Side-chain replacements in a nanobody directed at RedB

The surface that the nanobody covered on the bacterial protein RedB was formed by two helical stretches and their neighbouring loops. Small and nonpolar residues made up much of it, with charged side chains alongside. All structures were predicted, and each outcome came from comparing computed assessments of the interface, so nothing here was measured.

The target sequence was: MPIDRVTPRAARGIFVLWLAVVGAGMGALWKYAQTPGPAAKAPDLWPKSSRIARDTRQPTLMLFAHPRCACSRATIGELAILMAHVQQRVAVHVLFYRPSRIDEGWTQTDLWRSAAAIPGVAVDADEDGAEATLFGSTVSGQALLYGADGRLRFNGGMTSARGHSGDNDGRSALTALLMDGASAQAVGTPVFGCSLRDLSAP

The starting nanobody was: QVQLVESGGGLVQPRGSLRLSCAASGFTSDIFYHSWYRQAPGKEREMVSTIIVDGDTKNYSDSVKGRFTISRDNAKNTVYLHMNSLKPEDTAVYYCNAFTPDGNPWGQGTQVTVSS

Structure prediction before any mutation:
């Protein structure tokens, strides 16, 4: 059947269908990018059983990440931007999920090395997500800020969508808390990232 | 296409100085930071210095602190490593690296040799 015999009404119908399919696809991609992960149920006080020593002279920022979650590259990049402005006002720990009985190479990815290269950032393995469980985090990219008094001040993420970098409410809130001082109540933002535990280990 | 091109390596006398350059081109997304790494024969690649592109926050390994200085020229999209008081143990291939939302591209490296 020759292509040039398509009637004007049929060509219009094909074009409208094409626009609908493209629009639906773009809408689905937008919805996925804008859907945050489950919020952390972080304790109000720094848990005593944590293996991470809380700094008592300044706030401590905890960032939980899966070493193989590409979405969290943007979060680590936003951490670098934050540290450029607040480096001497916060102790920072990035904890990378590590399954038990697995070698260091599984966890020490480009993302791990990228975090470790940021001035002022300490990087540690979180074996079986013990620390993530203790802090109630299930999403890669979860940030928690505890004040020098051990009280939770921030619970959220540092990106506006999965894999997005740039200005966002979470990084702005953290900067304000660290530069201008804490409010009476903890500040919260959405967390965008992969599940810490659903990615299979070898 | 994304490229990092190092230059400025060469042969230098002990206690001499060199300036390495890393020109960045072809990036479609922001660069979070640049790092210099080095690899001596038979050794693992090690971090030398990092500079965060936004602001002037810098880091140095203990082995080069006080002797090396990292800087950048945003207008030229170029990062420099100023190496002073060079020692034979600084002999290595020096690599430029960038951290971006899309990956961690590397340059091809530039040889620095400090005569013994």
């Amino acid at each position: 059947m020759p292509i040039d015999r398509v009637t004007p009404r049929a060509a219009r119908g094909i074009f409208v269908l094409w626009l609908a399919v493209v629009g639906a696809g773009m809408g689905a991609l937008w919805k996925y990018a804008q859907t945050p992960g489950p919020a952390a149920k972080a304790p109000d006080l720094w848990p005593k059983s944590s293996r991470i020593a809380r700094d008592t002279r300044q706030p401590t920022l905890m960032l939980f990440a899966h070493p193989r979650c590409a979405c969290s590259r943007a979060t680590i990049g936003e951490l670098a931007i934050l540290m450029a402005h607040v480096q001497q006002r916060v102790a920072v720990h990035v904890l990378f999920y590590r399954p038990s009985r697995i070698d260091e190479g599984w966890t020490q990815t480009d993302l791990w090395r990228s975090a470790a290269a940021i001035p002022g950032v300490a990087v540690d393995a979180d074996e079986d997500g013990a620390e993530a469980t203790l802090f109630g985090s299930t999403v890669s990219g979860q940030a928690l800020l505890y004040g020098a008094d051990g009280r939770l001040r921030f619970n959220g993420g540092m990106t506006s969508a999965r894999g997005h970098s740039g200005d966002n409410d979470g990084r702005s809130a953290l900067t304000a808390l660290l530069m201008d001082g804490a409010s009476a109540q903890a500040v919260g933002t959405p967390v965008f990232g992969c599940s810490l535990r659903d990615l299979s280990a070898p | 296409q994304v490229q990092l091109v190092e230059s400025g390596g060469g042969l230098v006398q002990p206690r001499g100085s060199l300036r390495l350059s890393c020109a960045a081109s072809g990036f479609t997304s922001d660069i979070f930071y640049h790092s210099w790494y080095r690899q001596a024969p038979g050794k693992e690649r090690e971090m030398v210095s990092t500079i965060i592109v936004d602001g002037d926050t810098k880091n140095y390994s203990d082995s080069v602190k006080g002797r090396f200085t990292i800087s950048r020229d945003n207008a030229k999209n170029t990062v420099y490593l100023h190496m002073n008081s060079l020692k034979p143990e600084d002999t290595a291939v020096y690599y430029c690296n960038a951290f971006t939302p899309d990956g961690n591209p590397w340059g091809q490296g530039t040889q620095v040799t400090v005569s013994s």

Residues were numbered sequentially along each chain, without an antibody scheme. At the outset, the binder's F32 and Y33 in CDR1 and F99 in CDR3 lay against the helices. In CDR2, I52, T57 and N59 gathered around target P119, while T100 and N104 in CDR3 hydrogen-bonded to target R73. Each candidate was built from the best design so far, the incumbent, and compared with it.

The first candidate combined Y33W and F99W. Y33 had hydrogen-bonded to the backbone of target S114 and rested on S114, A117 and I118, while F99 had covered target R73, I76, G77 and S114. The candidate ranked worse and could not be placed reliably. Two indole rings may have been too bulky here, although their effects could not be separated.

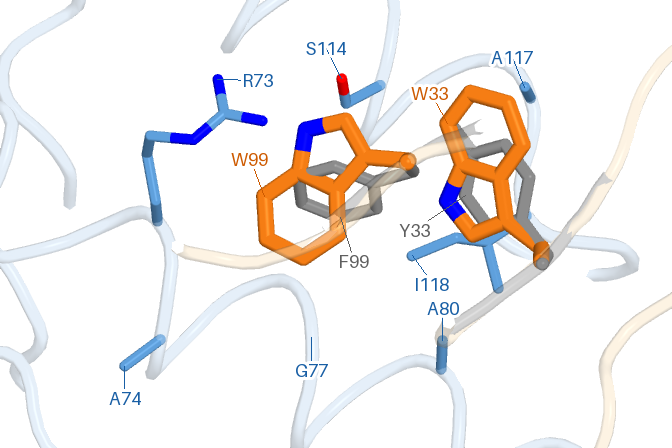
Y33W and F99W are overlaid on the earlier pose near target R73, G77 and S114, with old side chains gray, new ones orange and target residues blue. The close-ups each come from a single predicted structure, whose polar contacts are dashed; the text goes by what most predictions agree on, which may be fewer bonds.

T50N and D54N altered CDR2, where T50 had grazed target A117 and D54 had brushed target I81 and A84. Binding was predicted to weaken. No dependable pose emerged, and such faint original contacts did not explain the loss.

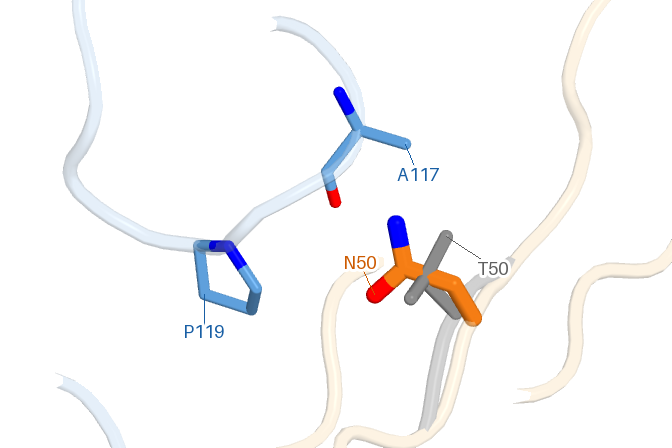
T50N is overlaid on the earlier pose beside target A117 and P119.

In the next candidate, K58V replaced a lysine that scarcely reached target P119, and N104H an asparagine hydrogen-bonded to target R73 and S114. It was a poorer predicted binder, with an uncertain pose. Histidine possibly could not reproduce the bonding geometry of the smaller amide.

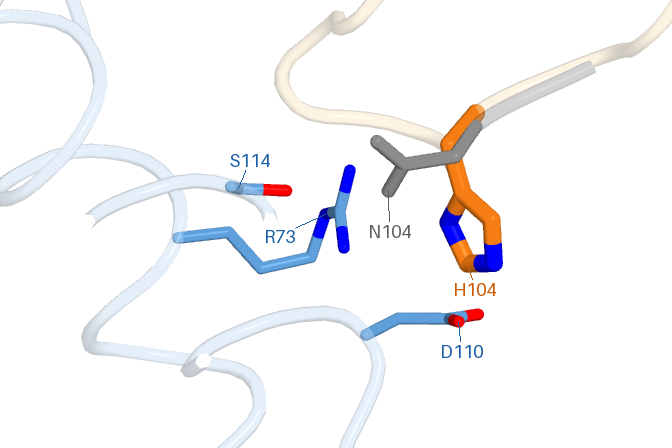
N104H is shown on the earlier pose with target R73, D110 and S114.

N104W changed the same hydrogen-bonding residue, together with P101E at a proline lightly touching target R73. This pair was inferior by the score, and its placement was unresolved. A glutamate near arginine might have been attractive, but any benefit could have been outweighed by putting a large ring in a polar site.

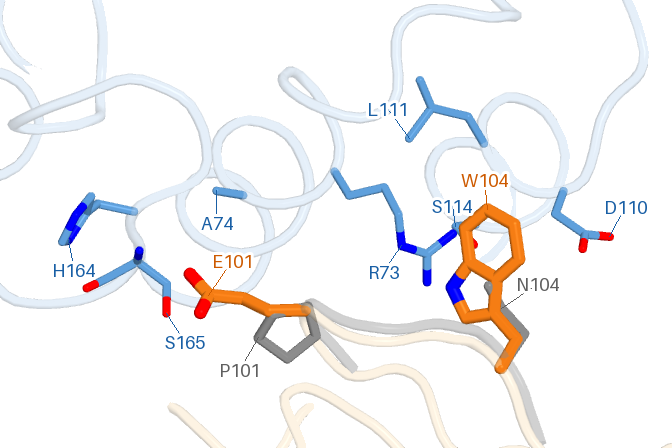
P101E and N104W are superimposed on the earlier pose near target R73, D110 and S165.

Y33I, G103Y and N104H came together. They replaced the tyrosine lying on target S114, A117 and I118, a glycine just reaching R73, and the asparagine bonded to R73 and S114. The design was predicted to bind more weakly and had no trustworthy pose. Loss of the ring at 33 and crowding in CDR3 were both plausible causes.

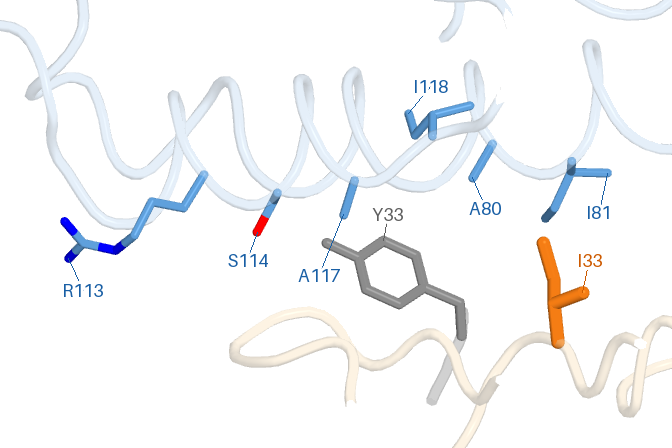
Y33I is shown among target A80, S114, A117 and I118.

Y33N exchanged that tyrosine again, while I52T replaced an isoleucine packed against target A80, A84 and P119. The result ranked worse, leaving the starting design as incumbent. Its contacts could not be assigned with confidence, but smaller, more polar side chains probably covered this nonpolar patch less well.

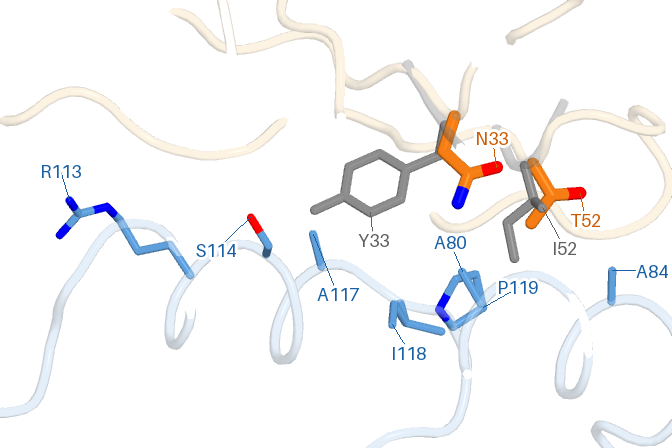
Y33N and I52T are laid onto the earlier pose near target A80, A84, S114 and P119.

Y33F removed the hydroxyl that bonded to the backbone of target S114, and T50I replaced the threonine grazing target A117. This candidate was predicted to bind far more tightly and became the incumbent. F33 lay on target A80, S114 and I118, and I50 packed against A117. Elsewhere, binder F99 gained contact with target L111, while binder N104 lost its bond to S114. Closer nonpolar packing may have outweighed the lost hydrogen bonds, but neither replacement could be credited alone.

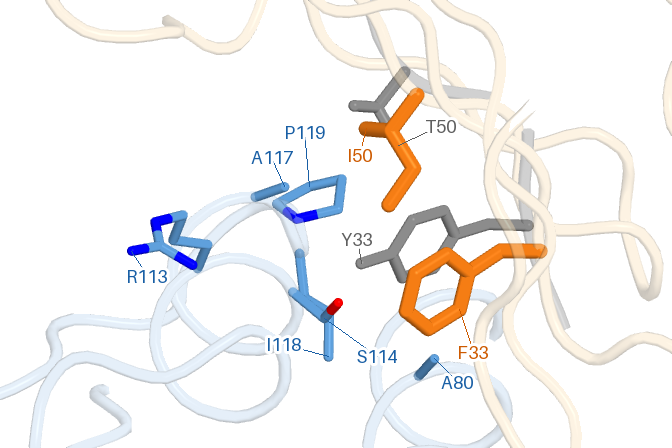
Y33F and T50I are shown with target A80, S114, A117 and I118.

F32R and K58W followed. F32 had rested on target G77, I81 and S165, whereas K58 had only skimmed P119. The candidate ranked far worse. R32 formed a salt bridge with target E78 but sat near the like-charged R171, and the pose shifted. Binder Y37 and M47 picked up target A117 and P119, respectively, while binder F33 lost S114, I50 lost A117 and I52 lost A80. W58 made no lasting contact. The new ion pair apparently did not compensate for repulsion and disturbed packing.

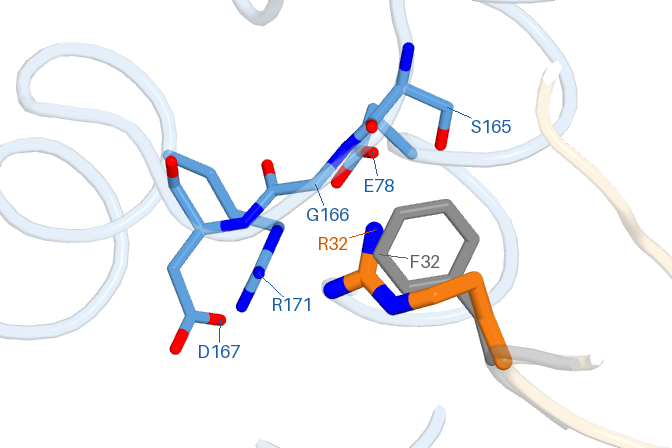
F32R is shown near target E78 and R171, with the old binder laid onto the new pose.

The next candidate carried I50T, D54A and T57A in CDR2. I50 had packed against target A117 and T57 against A84, which D54 barely reached. It was superior by the score, and all three replacements were kept. The restored T50 still touched A117 and now hydrogen-bonded to its backbone. A54 grazed target A84, A57 lightly met M83, A84, Q87 and P119, and binder I52 gained packing against M83. The alanines may have let the loop settle, since the same threonine had lacked this bond in the starting design.

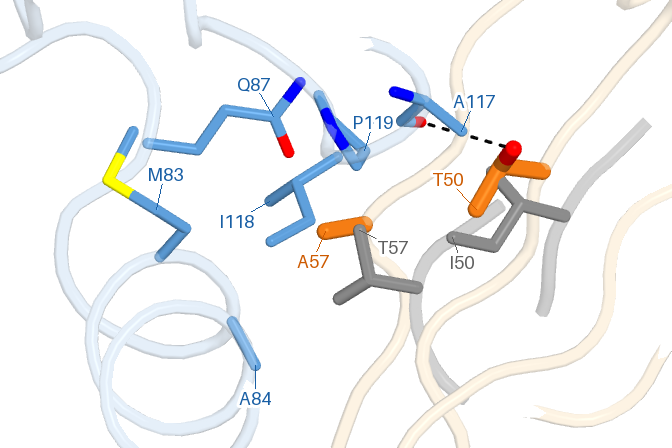
I50T and T57A are shown beside target A84, A117 and P119.

F33W enlarged the ring lying on target A80, S114 and I118, and G55M added a side chain where glycine had skirted A84. Predicted binding was much weaker, and no reliable pose was found. Crowding at 33 would fit both candidates with tryptophan there, although losing a flexible loop glycine could also have mattered.

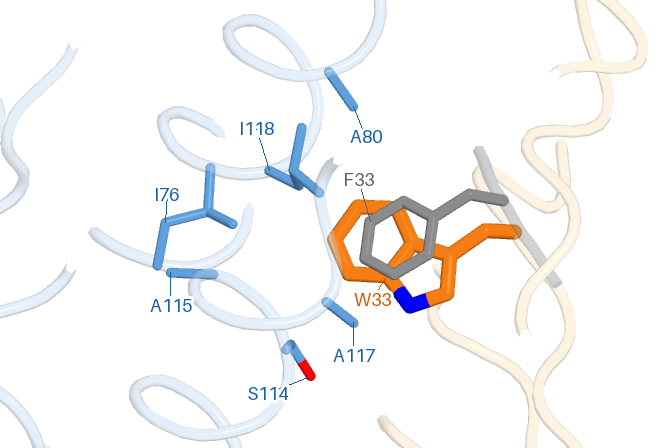
F33W is shown among target I76, A80, S114 and I118.

F32Y added a hydroxyl to the ring on target G77 and I81, and K58Q replaced the lysine at the edge of P119. The ranking was essentially unchanged, so the incumbent stayed. Y32 kept the same partners and Q58 remained marginal, though binder I52 lost target M83. Preserving the ring's packing seemed sufficient at 32.

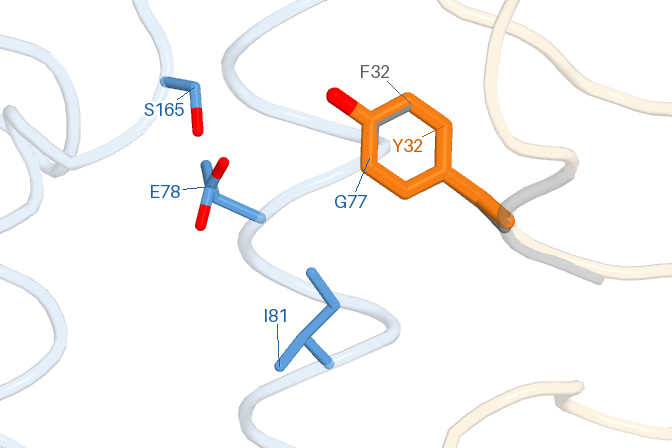
F32Y is shown near target G77, E78 and I81.

I52N, G103K and N104L were then combined. I52 had contacted target A80, M83, A84 and P119, while G103 had brushed R73 and N104 had hydrogen-bonded to it. The candidate was a far poorer predicted binder and could not be positioned with confidence. Each replacement offered a possible cause: an amide on a nonpolar patch, a positive charge beside arginine, and a leucine side chain unable to form hydrogen bonds.

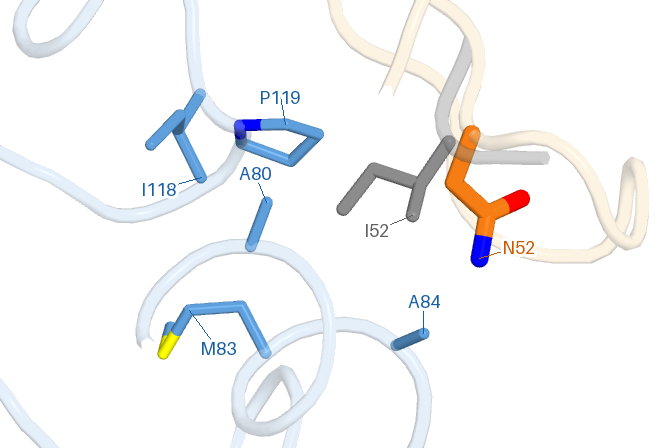
I52N is overlaid on the earlier pose among target A80, M83, A84 and P119.

F32I and F33Y changed adjacent rings, the first on target G77 and I81 and the second on A80, S114 and I118. Predicted binding was about the same, and neither was adopted. I32 retained its predecessor's contacts, suggesting that aromaticity was dispensable there. Y33 packed against A80, A117 and I118 and recovered the backbone bond to S114. Binder T50 gained target P119, while binder F99 lost L111. These exchanges may have balanced, which cautioned against attributing the earlier large gain to Y33F alone.

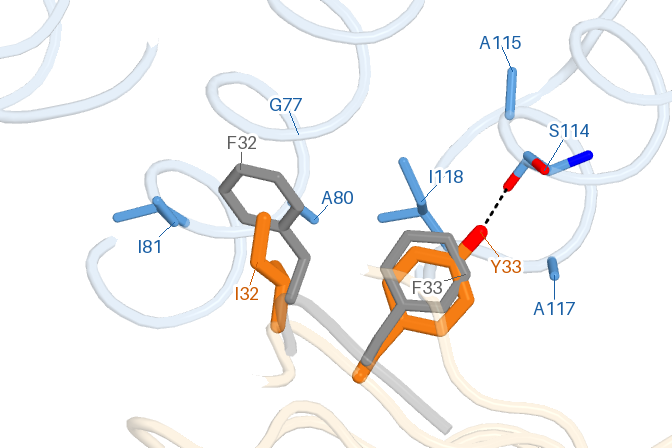
F32I and F33Y are shown with target G77, I81, S114 and I118.

P101S and N104S replaced the proline grazing target R73 and the asparagine bonded to it. They were predicted to strengthen binding, and the candidate became the incumbent. S101 remained peripheral, but S104 hydrogen-bonded to both R73 and target D110. The binder's framework also engaged target R113, with Y37 and W106 packing against it and Y37 adding a hydrogen bond. A shorter polar side chain, a less constrained loop, or both may have allowed this closer approach.

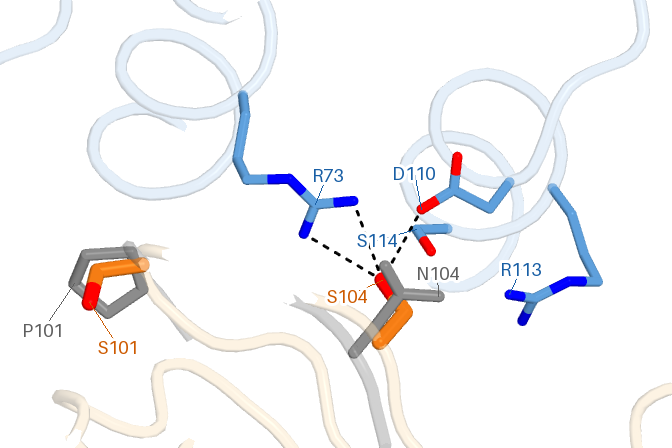
P101S and N104S are shown near target R73, D110 and R113.

I52Y replaced the isoleucine on target A80, M83, A84 and P119, and S101G the serine just touching R73. The candidate ranked far worse, with no well-defined pose. Tyrosine was perhaps too large for the site, and glycine may have loosened CDR3.

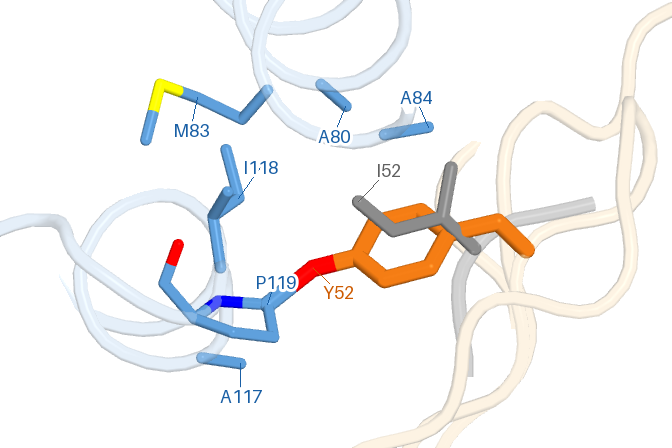
I52Y is superimposed on the earlier pose near target A80, M83, A84 and P119.

The best design overall was therefore the candidate that introduced P101S and N104S. It also carried Y33F, D54A and T57A, with position 50 back at threonine. It ranked far better than the start, and its interface was predicted with confidence.

Its sequence was: QVQLVESGGGLVQPRGSLRLSCAASGFTSDIFFHSWYRQAPGKEREMVSTIIVAGDAKNYSDSVKGRFTISRDNAKNTVYLHMNSLKPEDTAVYYCNAFTSDGSPWGQGTQVTVSS

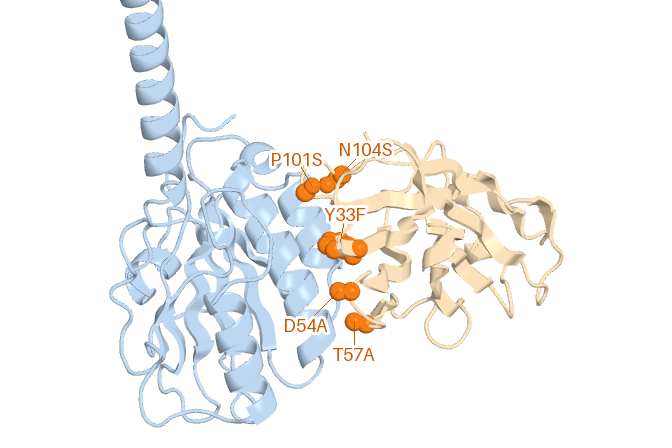
The final complex is shown with the target pale blue, the binder pale orange and side chains that differ from the start as orange spheres.

The predictions favored a nonpolar core of closely fitting side chains. Binder F32 covered target G77 and I81, F33 and F99 spanned the helices, and I52 sat among A80, M83, A84 and P119. Position 32 tolerated tyrosine or isoleucine, and position 33 accepted phenylalanine or tyrosine. Around this core, the favored design had alanines at 54 and 57 and short hydrogen-bonding side chains at 50 and 104, with T50 reaching the backbone of target A117 and S104 reaching R73 and D110. The binder's backbone at T100 and G103 also held R73, while its Y37, N97 and W106 engaged target R113.

The predictions disfavored tryptophan in the core, arginine at 32, polar or bulky substitutes for I52, and larger side chains at 103 and 104. Because every replacement arrived in combination, these warnings were inferences from groups of changes.